The target is a cupin 2 conserved barrel domain-containing protein, named for its barrel of β-strands; the sequence here may be just one domain of it.

Target sequence: MKVTRLFEDGNGQSHFEDVDIPLSDTEDIGRLSSVLQATGVIFRKTEGDYDFDWHPAPSRRLIVMLDGSVEITAGDGETRIFNTGDIVLAEDTQGRGHRSRAVDGKPRKSLFILLD

The site is a patch of loops and neighbouring strands, and the binder is an antibody Fv with a heavy chain (HC) and a light chain (LC).

Starting design: VH: EVQLQESGPSLVKPSQTLSLTCSVTGDSSKIKAVSWIRKFPGNKLEYMGYINGAGDTSYHPSLKSRISITRDTSKNQHYLQLSSVTTEDTATYYCANLQFDYWGEGTLVTVSA VL: DIVLTQSPATLSVTPGDSVSLSCRASQSAADEFHWYQQKSHESPRLLIKYMLILESGIPSRFSGSGSGTDFTLSINSVETEDFGMYFCQQQNFKSTTFGGGTKLEIK

Predicted structure:
């Protein structure tokens, strides 16, 4: 199951990496990952004028796009757009971080799952 | 376990430069970015600025002309310099990580003739 | 810039009382709002992150609430170890600010 990882290198620059969450077959309920421990969940609605300059992720987290889109630029300059249903694992907590802004002036809804 | 510890002189004369060191010990991989905060007599906290894991700095506007935050990554040390001090700079100085969930013990610096 | 105004400046209570501490922001601050405790001769300690989430090791008698510009730290049944200073804090990529603090003291 694909997730985009946003991580830092040894020099504090962030990068994207596509990762697969391993899933295992079950008898009756489909394919499941191992249990991931979480410390909290934050529901977020972000307005269409959102444009934040370089900032780290406040803590290690999953960002689940529930509605709309976000543009994220990593420290290496790569820019990606994440749409409804996309999941980002943000781990860039200590270095330059990333930039994020709204797409097409539209608001979005997301879920933050805190992992630390 | 990770720890932060401030060190430096406890007394500085007016017009001199205040210089402090923040040392990160233990699991230093957990803290690569450091903020400086001070607490004045009367218990007011003031955020001063940071240096991140990439070496970028950000300073509070009221201090921007007098403050410098630097680091030595090989020593896991971060440095605060505040120039042209006055008695108004008397405070307890703390270093903390960027998330403010790890704090040093603080060091009292008195600015007095 | 966002100014955080805490009230009251001092709150005198007896152990066992329940209390609420107020922090008001000059403009919306909900995205990165946190509460800290500082006891005498100690460093600040993170209590509540993101308005609502207790930091690990913080007793469940502490809780946070609020929205937009008005935020509250609640302590249900104050214990003697809870006396000290309490600070609110907000952070965005442009600024970090602390409130002026509320001193919680024994009556």
């Amino acid at each position: 199951m694909k997730v985009t990882r946003l991580f830092e290198d040894g020099n504090g620059q962030s990068h994207f990496e596509d990762v697969d969450i391993p899933l295992s077959d079950t008898e009756d309920i489909g394919r499941l990952s191992s249990v991931l421990q979480a410390t909290g969940v934050i529901f977020r609605k972000t307005e269409g004028d959102y444009d934040f300059d370089w900032h780290p992720a406040p803590s290690r987290r999953l960002i689940v796009m529930l509605d709309g889109s976000v543009e994220i630029t990593a420290g290496d300059g790569e820019t990606r757009i994440f749409n409804t249903g996309d999941i980002v694992l943000a781990e860039d907590t200590q270095g330059r971080g990333h930039r994020s802004r709204a797409v097409d002036g539209k608001p979005r809804k997301s879920l933050f799952i805190l992992l630390d | 376990e990770v720890q932060l510890q401030e060190s430096g002189p406890s007394l500085v004369k007016p017009s001199q430069t205040l210089s402090l060191t923040c040392s990160v010990t233990g699991d230093s991989s957990k803290i690569k970015a450091v903020s400086w905060i001070r607490k004045f007599p009367g218990n007011k906290l003031e955020y001063m600025g940071y240096i991140n894991g990439a070496g970028d700095t950000s300073y509070h506007p009221s201090l921007k002309s007098r403050i410098s935050i630097t680091r030595d990554t090989s020593k896991n040390q971060h440095y605060l310099q505040l120039s042209s001090v006055t008695t108004e700079d008397t405070a307890t100085y703390y270093c903390a990580n960027l998330q403010f969930d790890y704090w040093g013990e603080g060091t009292l610096v008195t600015v007095s003739a | 810039d966002i100014v955080l105004t805490q009230s009251p400046a001092t709150l005198s209570v007896t152990p066992g009382d329940s209390v609420s501490l107020s922090c008001r922001a000059s403009q919306s601050a909900a995205d990165e709002f946190h509460w800290y405790q500082q006891k005498s001769h100690e460093s600040p300690r993170l209590l509540i992150k993101y308005m609502l989430i207790l930091e690990s090791g913080i007793p469940s008698r502490f809780s946070g609430s609020g929205s937009g510009t008005d935020f509250t730290l609640s302590i249900n049944s104050v214990e003697t170890e809870d006396f000290g200073m309490y600070f609110c804090q907000q952070q965005n990529f442009k600024s970090t600010t602390f409130g002026g603090g509320t001193k919680l003291e024994i009556k």

Residues are numbered sequentially along each chain, without an antibody numbering scheme, and those with no HC or LC label belong to the target. At the outset, the HC gathers around target Q94 and G95 and reaches G12 and T93. The LC covers target I42, P58, R61 and L114 on one side, and F52 and D53 on the other. All structures and binding effects described here come from computation, not experiment.

The first mutant, HC S28→V, has essentially no predicted effect. Neither serine nor valine keeps in contact with the target from this position in CDR-H1, so exchanging a hydroxyl for a methyl offers the interface nothing. The starting design remains the best design so far.

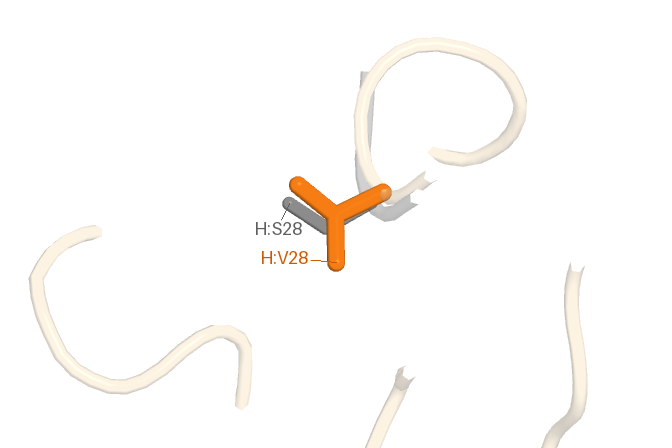
HC S28→V, with no target residue near enough to draw; close-ups show the old side chain in gray, the new one in orange and target residues in blue. These views use one predicted model apiece and draw its polar contacts as dashes; the text follows the consensus of the predictions, so the two can differ.

With HC K30→E and LC F93→G, the design is much less likely to bind, by the model, and no reliable placement on the target is found. HC K30 only grazes Q94, whereas LC F93 in CDR-L3 rests against F52 and D53. Losing that aromatic ring is a plausible cause, but the charge reversal on the HC may also contribute. Neither change is kept.

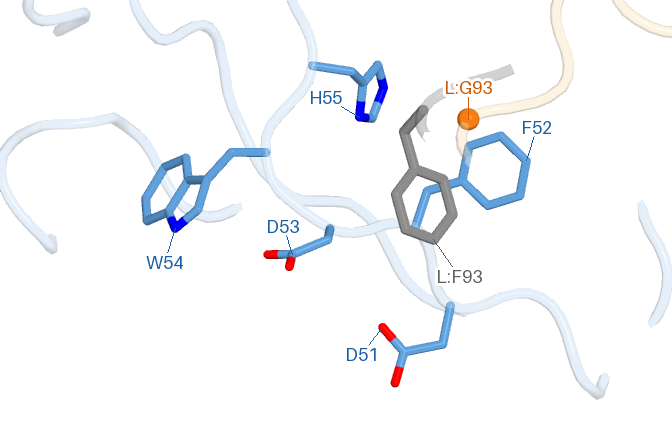
LC F93→G, overlaid on the earlier design's pose, beside target D51 to H55.

HC K30→Y, HC D56→W and LC N92→V together have a strongly negative predicted effect and are discarded. Originally, HC K30 and HC D56 lie at the fringes of Q94 and R96, respectively, while LC N92 leans on F52. All the replacements are more hydrophobic, and the tryptophan removes a negative charge near a target arginine. The mutant's position is too uncertain to show which matters.

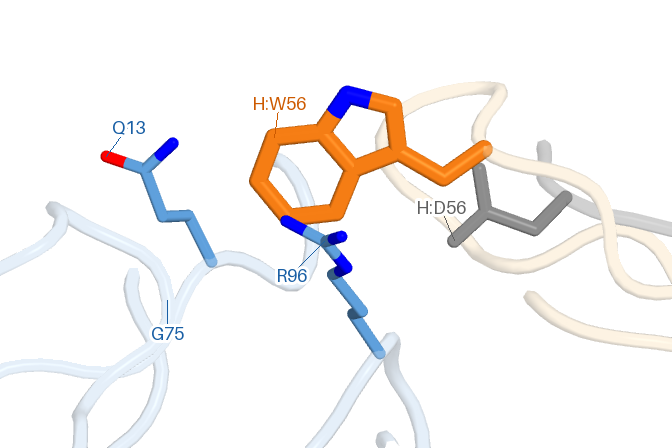
HC D56→W with target Q13, G75 and R96.

LC E32→F alone makes binding far less likely, by the model. The glutamate in CDR-L1 lies against P58. Aromatic rings often stack well on proline, yet this mutant has no dependable binding geometry, suggesting that the space suits a flexible, polar side chain better than a rigid ring. The glutamate stays.

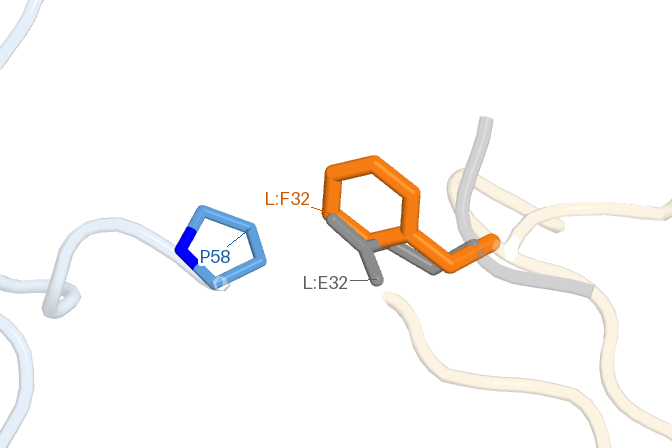
LC E32→F, overlaid on the earlier design's pose, next to target P58.

For LC Y50→M with LC F93→I, the predicted effect is again large and negative. LC Y50 in CDR-L2 sits against I42, P58 and L114 and hydrogen-bonds to R61, while LC F93 covers F52 and D53. The replacements remain hydrophobic, but both rings and the tyrosine hydroxyl are gone, and the model cannot settle on a complex. Hydrophobicity alone appears insufficient at one or both positions, and the pair is dropped.

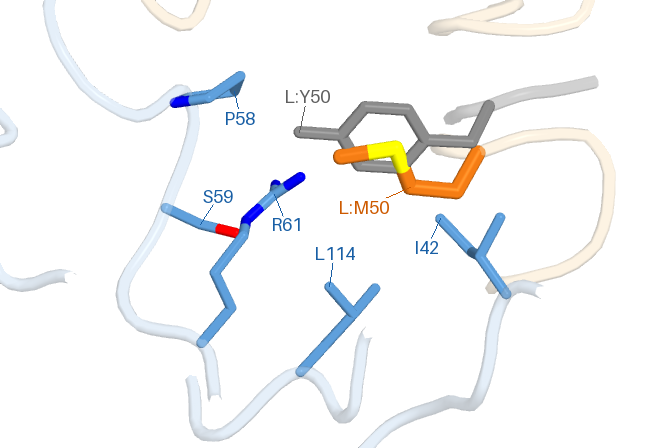
LC Y50→M among target I42, P58, S59, R61 and L114.

HC I31→L leaves the design much less likely to bind, by the model, with no trustworthy pose. The isoleucine only brushes Q94, so its contacts do not explain the size of the loss. One possibility is that its branch at the β-carbon helps shape CDR-H1. The change is not retained.

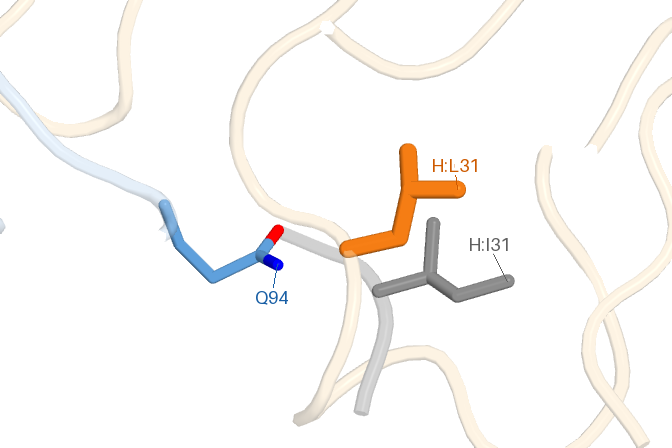
HC I31→L near target Q94.

The predicted effect of LC I53→P is strongly negative as well. The isoleucine makes a hydrophobic contact with I42, whereas the mutant cannot be placed with confidence. Proline shortens the side chain's reach, removes the backbone NH and restricts the backbone, so it may disturb the loop that also carries LC Y50. The starting design still stands.

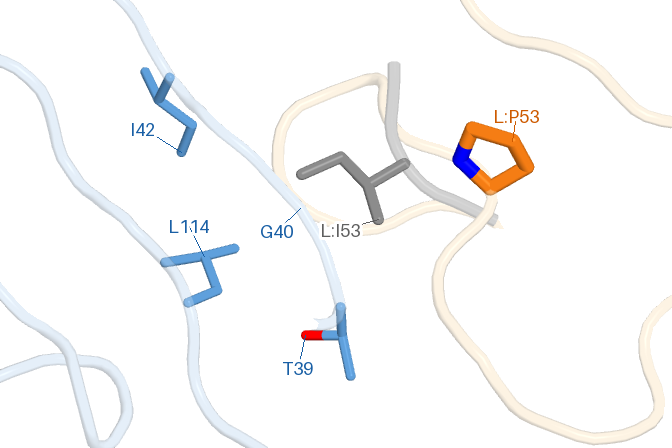
LC I53→P, overlaid on the earlier design's pose, with target T39, G40, I42 and L114.

HC G53→A has a positive predicted effect. The glycine in CDR-H2 forms a backbone-to-backbone hydrogen bond with Q94; alanine preserves it and also presses against that residue. HC L98 in CDR-H3 now meets Q94 too. The added methyl probably tightens the fit around the glutamine and may steady the loop. This mutant becomes the best design so far.

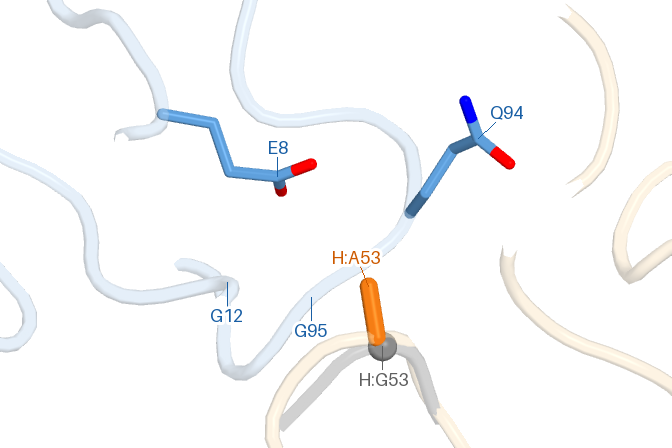
HC G53→A with target E8, G12, Q94 and G95.

On that background, HC K32→T, HC N52→H and LC E32→W make a mutant far less likely to bind, by the model. In the parent, the HC K32 backbone hydrogen-bonds to Q94, HC N52 lies against G95 and bonds to its backbone, and LC E32 touches P58. No credible complex emerges to compare with these contacts. The tryptophan echoes the earlier phenylalanine at LC 32, though either HC change could add to the loss. None is carried forward.

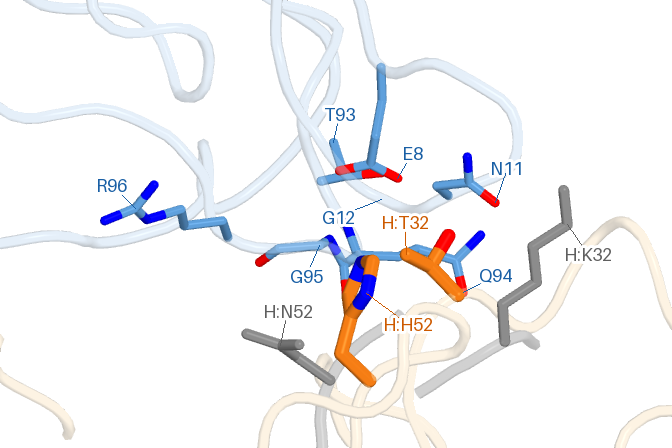
HC N52→H and HC K32→T, overlaid on the earlier design's pose, with target E8, N11, G12 and T93 to R96.

The combination of HC A54→G, HC D56→E and LC Y50→S has a negative predicted effect. Glycine gives up the alanine's contacts with G12 and R96 and merely skims N11 and G95. Serine barely reaches I42, where tyrosine had covered I42 and L114 and bonded to R61. The hydrogen bond from HC N52 to G95 also disappears. In return, HC E56 forms a salt bridge with R96, LC D31 forms one with R44, and LC I53 meets L114. These gains apparently cannot offset the losses, and the mutant is set aside.

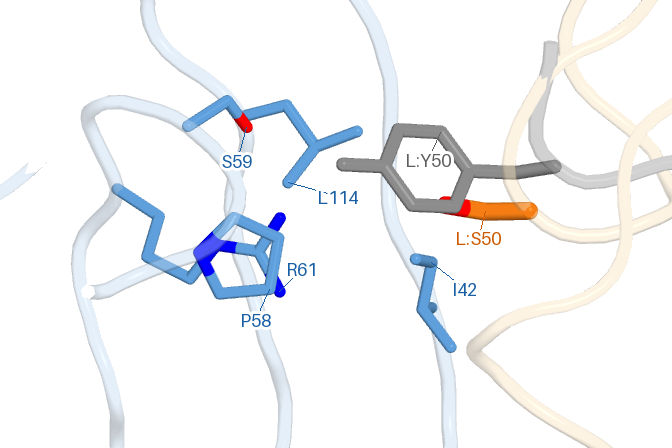
LC Y50→S with target I42, P58, S59, R61 and L114.

HC K32→L, HC D56→E and LC F93→Y leave the design about as likely to bind as before, by the model. Leucine keeps the backbone bond to Q94 and rests against it, glutamate again pairs with R96, and tyrosine extends the F52 and D53 contacts to H55. HC N52, however, loses its bond to G95. Gains and losses may cancel, and although a different ring seems acceptable at LC 93, the best design so far is unchanged.

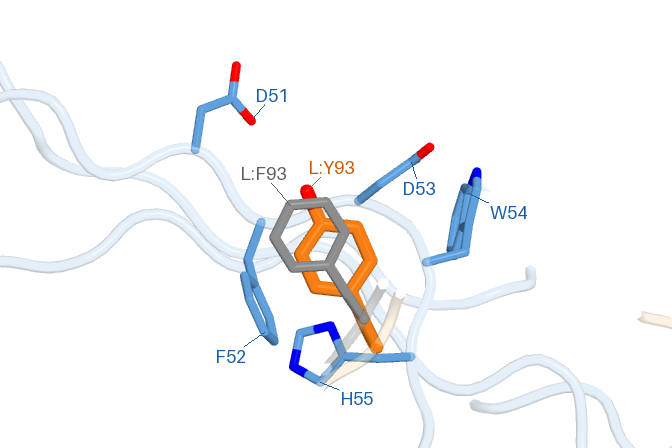
LC F93→Y beside target D51 to H55.

When HC D56→E is paired with LC Q91→N, the predicted effect is positive. The aspartate in CDR-H2 scarcely reaches R96, whereas glutamate, longer by a methylene, lies along the arginine and forms a salt bridge. LC 91 makes no lasting target contact in either form. The salt bridge is the more obvious explanation, but an indirect contribution from the LC change cannot be excluded. Both changes enter the best design so far.

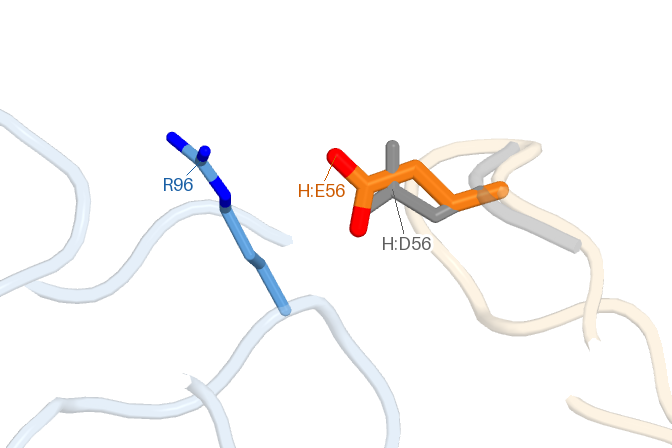
HC D56→E and target R96.

Adding HC S29→D, HC I31→V and HC K32→R makes the design more likely to bind, by the model. HC 29, which in the parent only grazes Q94, now bonds to it through the backbone. Valine touches Q94 as lightly as isoleucine does and, unlike leucine, retains the β-branch. Arginine keeps the lysine's backbone bond to Q94, though not its close packing, and adds a salt bridge with E8 and a hydrogen bond to the D9 backbone. Its broad guanidinium group seems well suited to this acidic stretch, but the credit belongs to the changes as a set. All three are carried forward.

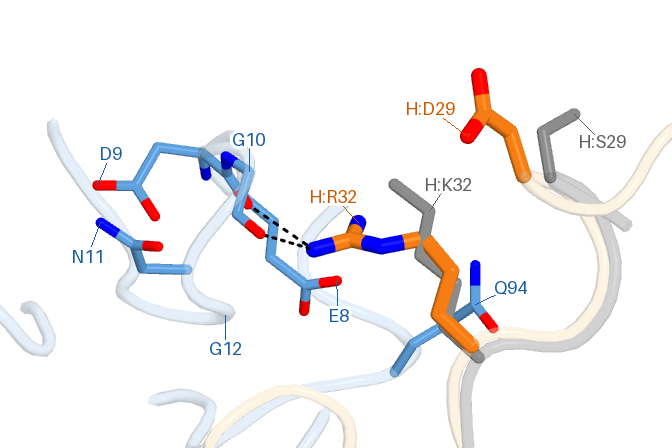
HC K32→R and HC S29→D with target E8 to G12 and Q94.

The predicted effect of LC N92→D is neutral. In the current complex the asparagine has no persistent target contact, and aspartate just brushes F52. LC K94 moves against F52, while LC F93 loses its contacts with F52 and H55. CDR-L3 seems to trade one arrangement for another of similar value, so the asparagine is retained.

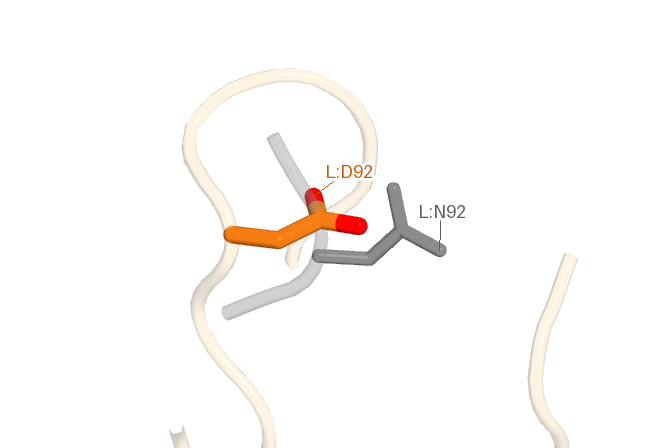
LC N92→D, with no target residue close enough to draw.

HC T57→A makes no appreciable difference to predicted binding. Although it adjoins HC E56, neither threonine nor alanine engages the target, and the hydroxyl appears dispensable. The change is not adopted.

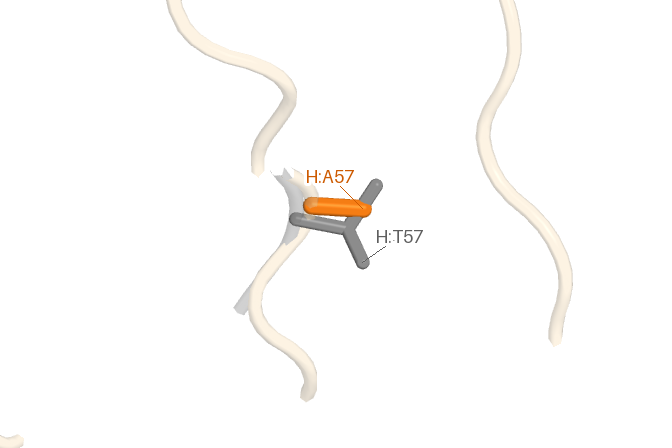
HC T57→A, with no target residue within drawing range.

A mutant carrying LC D31→G and LC Y50→W is less likely to bind, by the model. Glycine loses the aspartate's faint contact with I42. Tryptophan spreads over I42, P58, R61 and L114, but lacks the hydrogen bonds that tyrosine makes here with S59 and R61. Wider coverage may be a poor exchange for those bonds, although glycine could also loosen CDR-L1. Both changes are dropped.

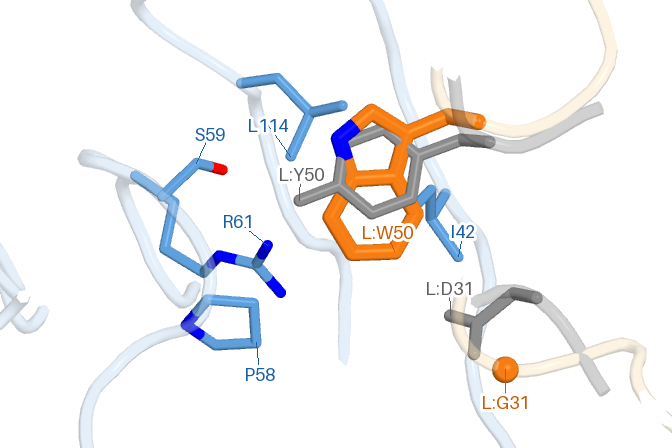
LC Y50→W and LC D31→G with target I42, P58, S59, R61 and L114.

By itself, LC D31→A leaves predicted binding about level. The light touch on I42 again disappears, so the aspartate side chain seems to contribute little. This points toward the tryptophan as the cause of the preceding loss, with the caveat that alanine is less flexible than glycine. The best design so far stays as it is.

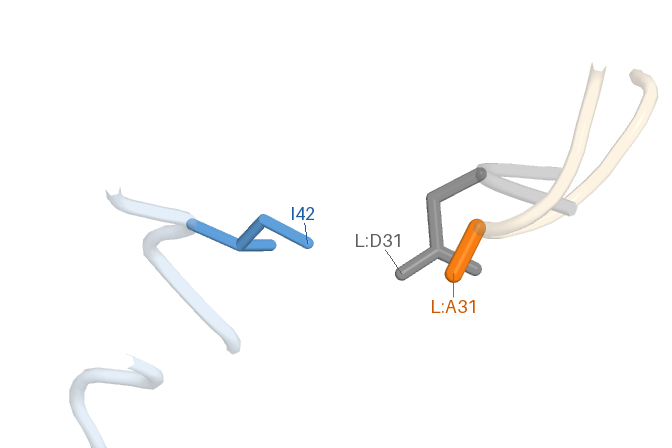
LC D31→A near target I42.

Combining LC D31→A with LC L52→T and LC T96→S also has a negligible predicted effect. The alanine sheds the same marginal I42 contact, and the other two positions stay clear of the target before and after. HC R32 loses its hydrogen bond to the D9 backbone without evident cost, suggesting that this bond is not essential. These changes are not kept.

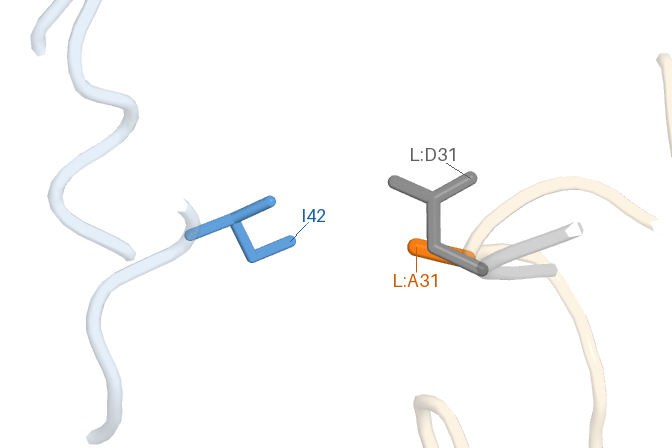
LC D31→A, in the combined mutant, beside target I42.

The best design overall therefore carries HC S29→D, HC I31→V, HC K32→R, HC G53→A, HC D56→E and LC Q91→N. By the model it is far more likely to bind than the starting design, and its interface is predicted with confidence.

Final design: VH: EVQLQESGPSLVKPSQTLSLTCSVTGDSDKVRAVSWIRKFPGNKLEYMGYINAAGETSYHPSLKSRISITRDTSKNQHYLQLSSVTTEDTATYYCANLQFDYWGEGTLVTVSA VL: DIVLTQSPATLSVTPGDSVSLSCRASQSAADEFHWYQQKSHESPRLLIKYMLILESGIPSRFSGSGSGTDFTLSINSVETEDFGMYFCQQNNFKSTTFGGGTKLEIK

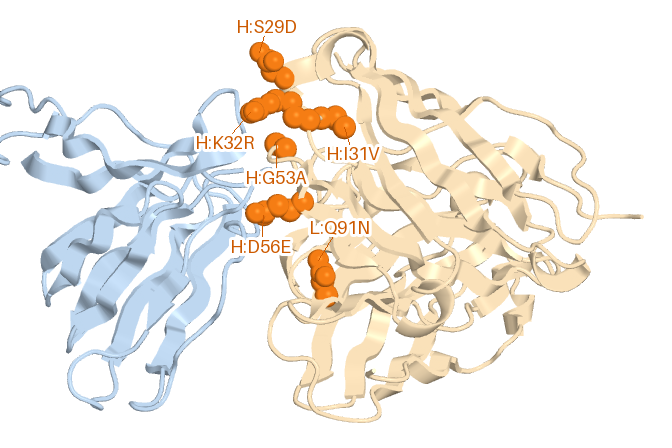
The whole final complex, with the target in pale blue, the binder in pale orange and side chains that differ from the start as orange spheres.

The predictions favor a binder that closely surrounds the target's Q94 loop. HC 29, 32 and 53 hold Q94 through backbone hydrogen bonds, HC A33, A53 and L98 fit against it, and HC Q99 bonds to the backbones of T93 and P58. Compact side chains complete the fit, with HC N52 against G95 and HC A54 against G12. On either side, the favored designs offer long side chains of complementary charge: arginine at HC 32 for E8, and glutamate at HC 56 for R96.

On the LC, the predictions favor tyrosine at position 50, whose ring meets L114 while it hydrogen-bonds to S59 and R61, along with glutamate at 32 against P58 and an aromatic ring at 93 near F52 and H55. They argue against a bulky aromatic at LC 32, proline at LC 53 and leucine at HC 31, where β-branched residues are accepted. Replacing LC Y50 or removing the ring at LC 93 also appears costly, though only combined mutants test this. The changes at HC 28 and 57, and LC D31→A at the rim, offer little predicted gain or loss.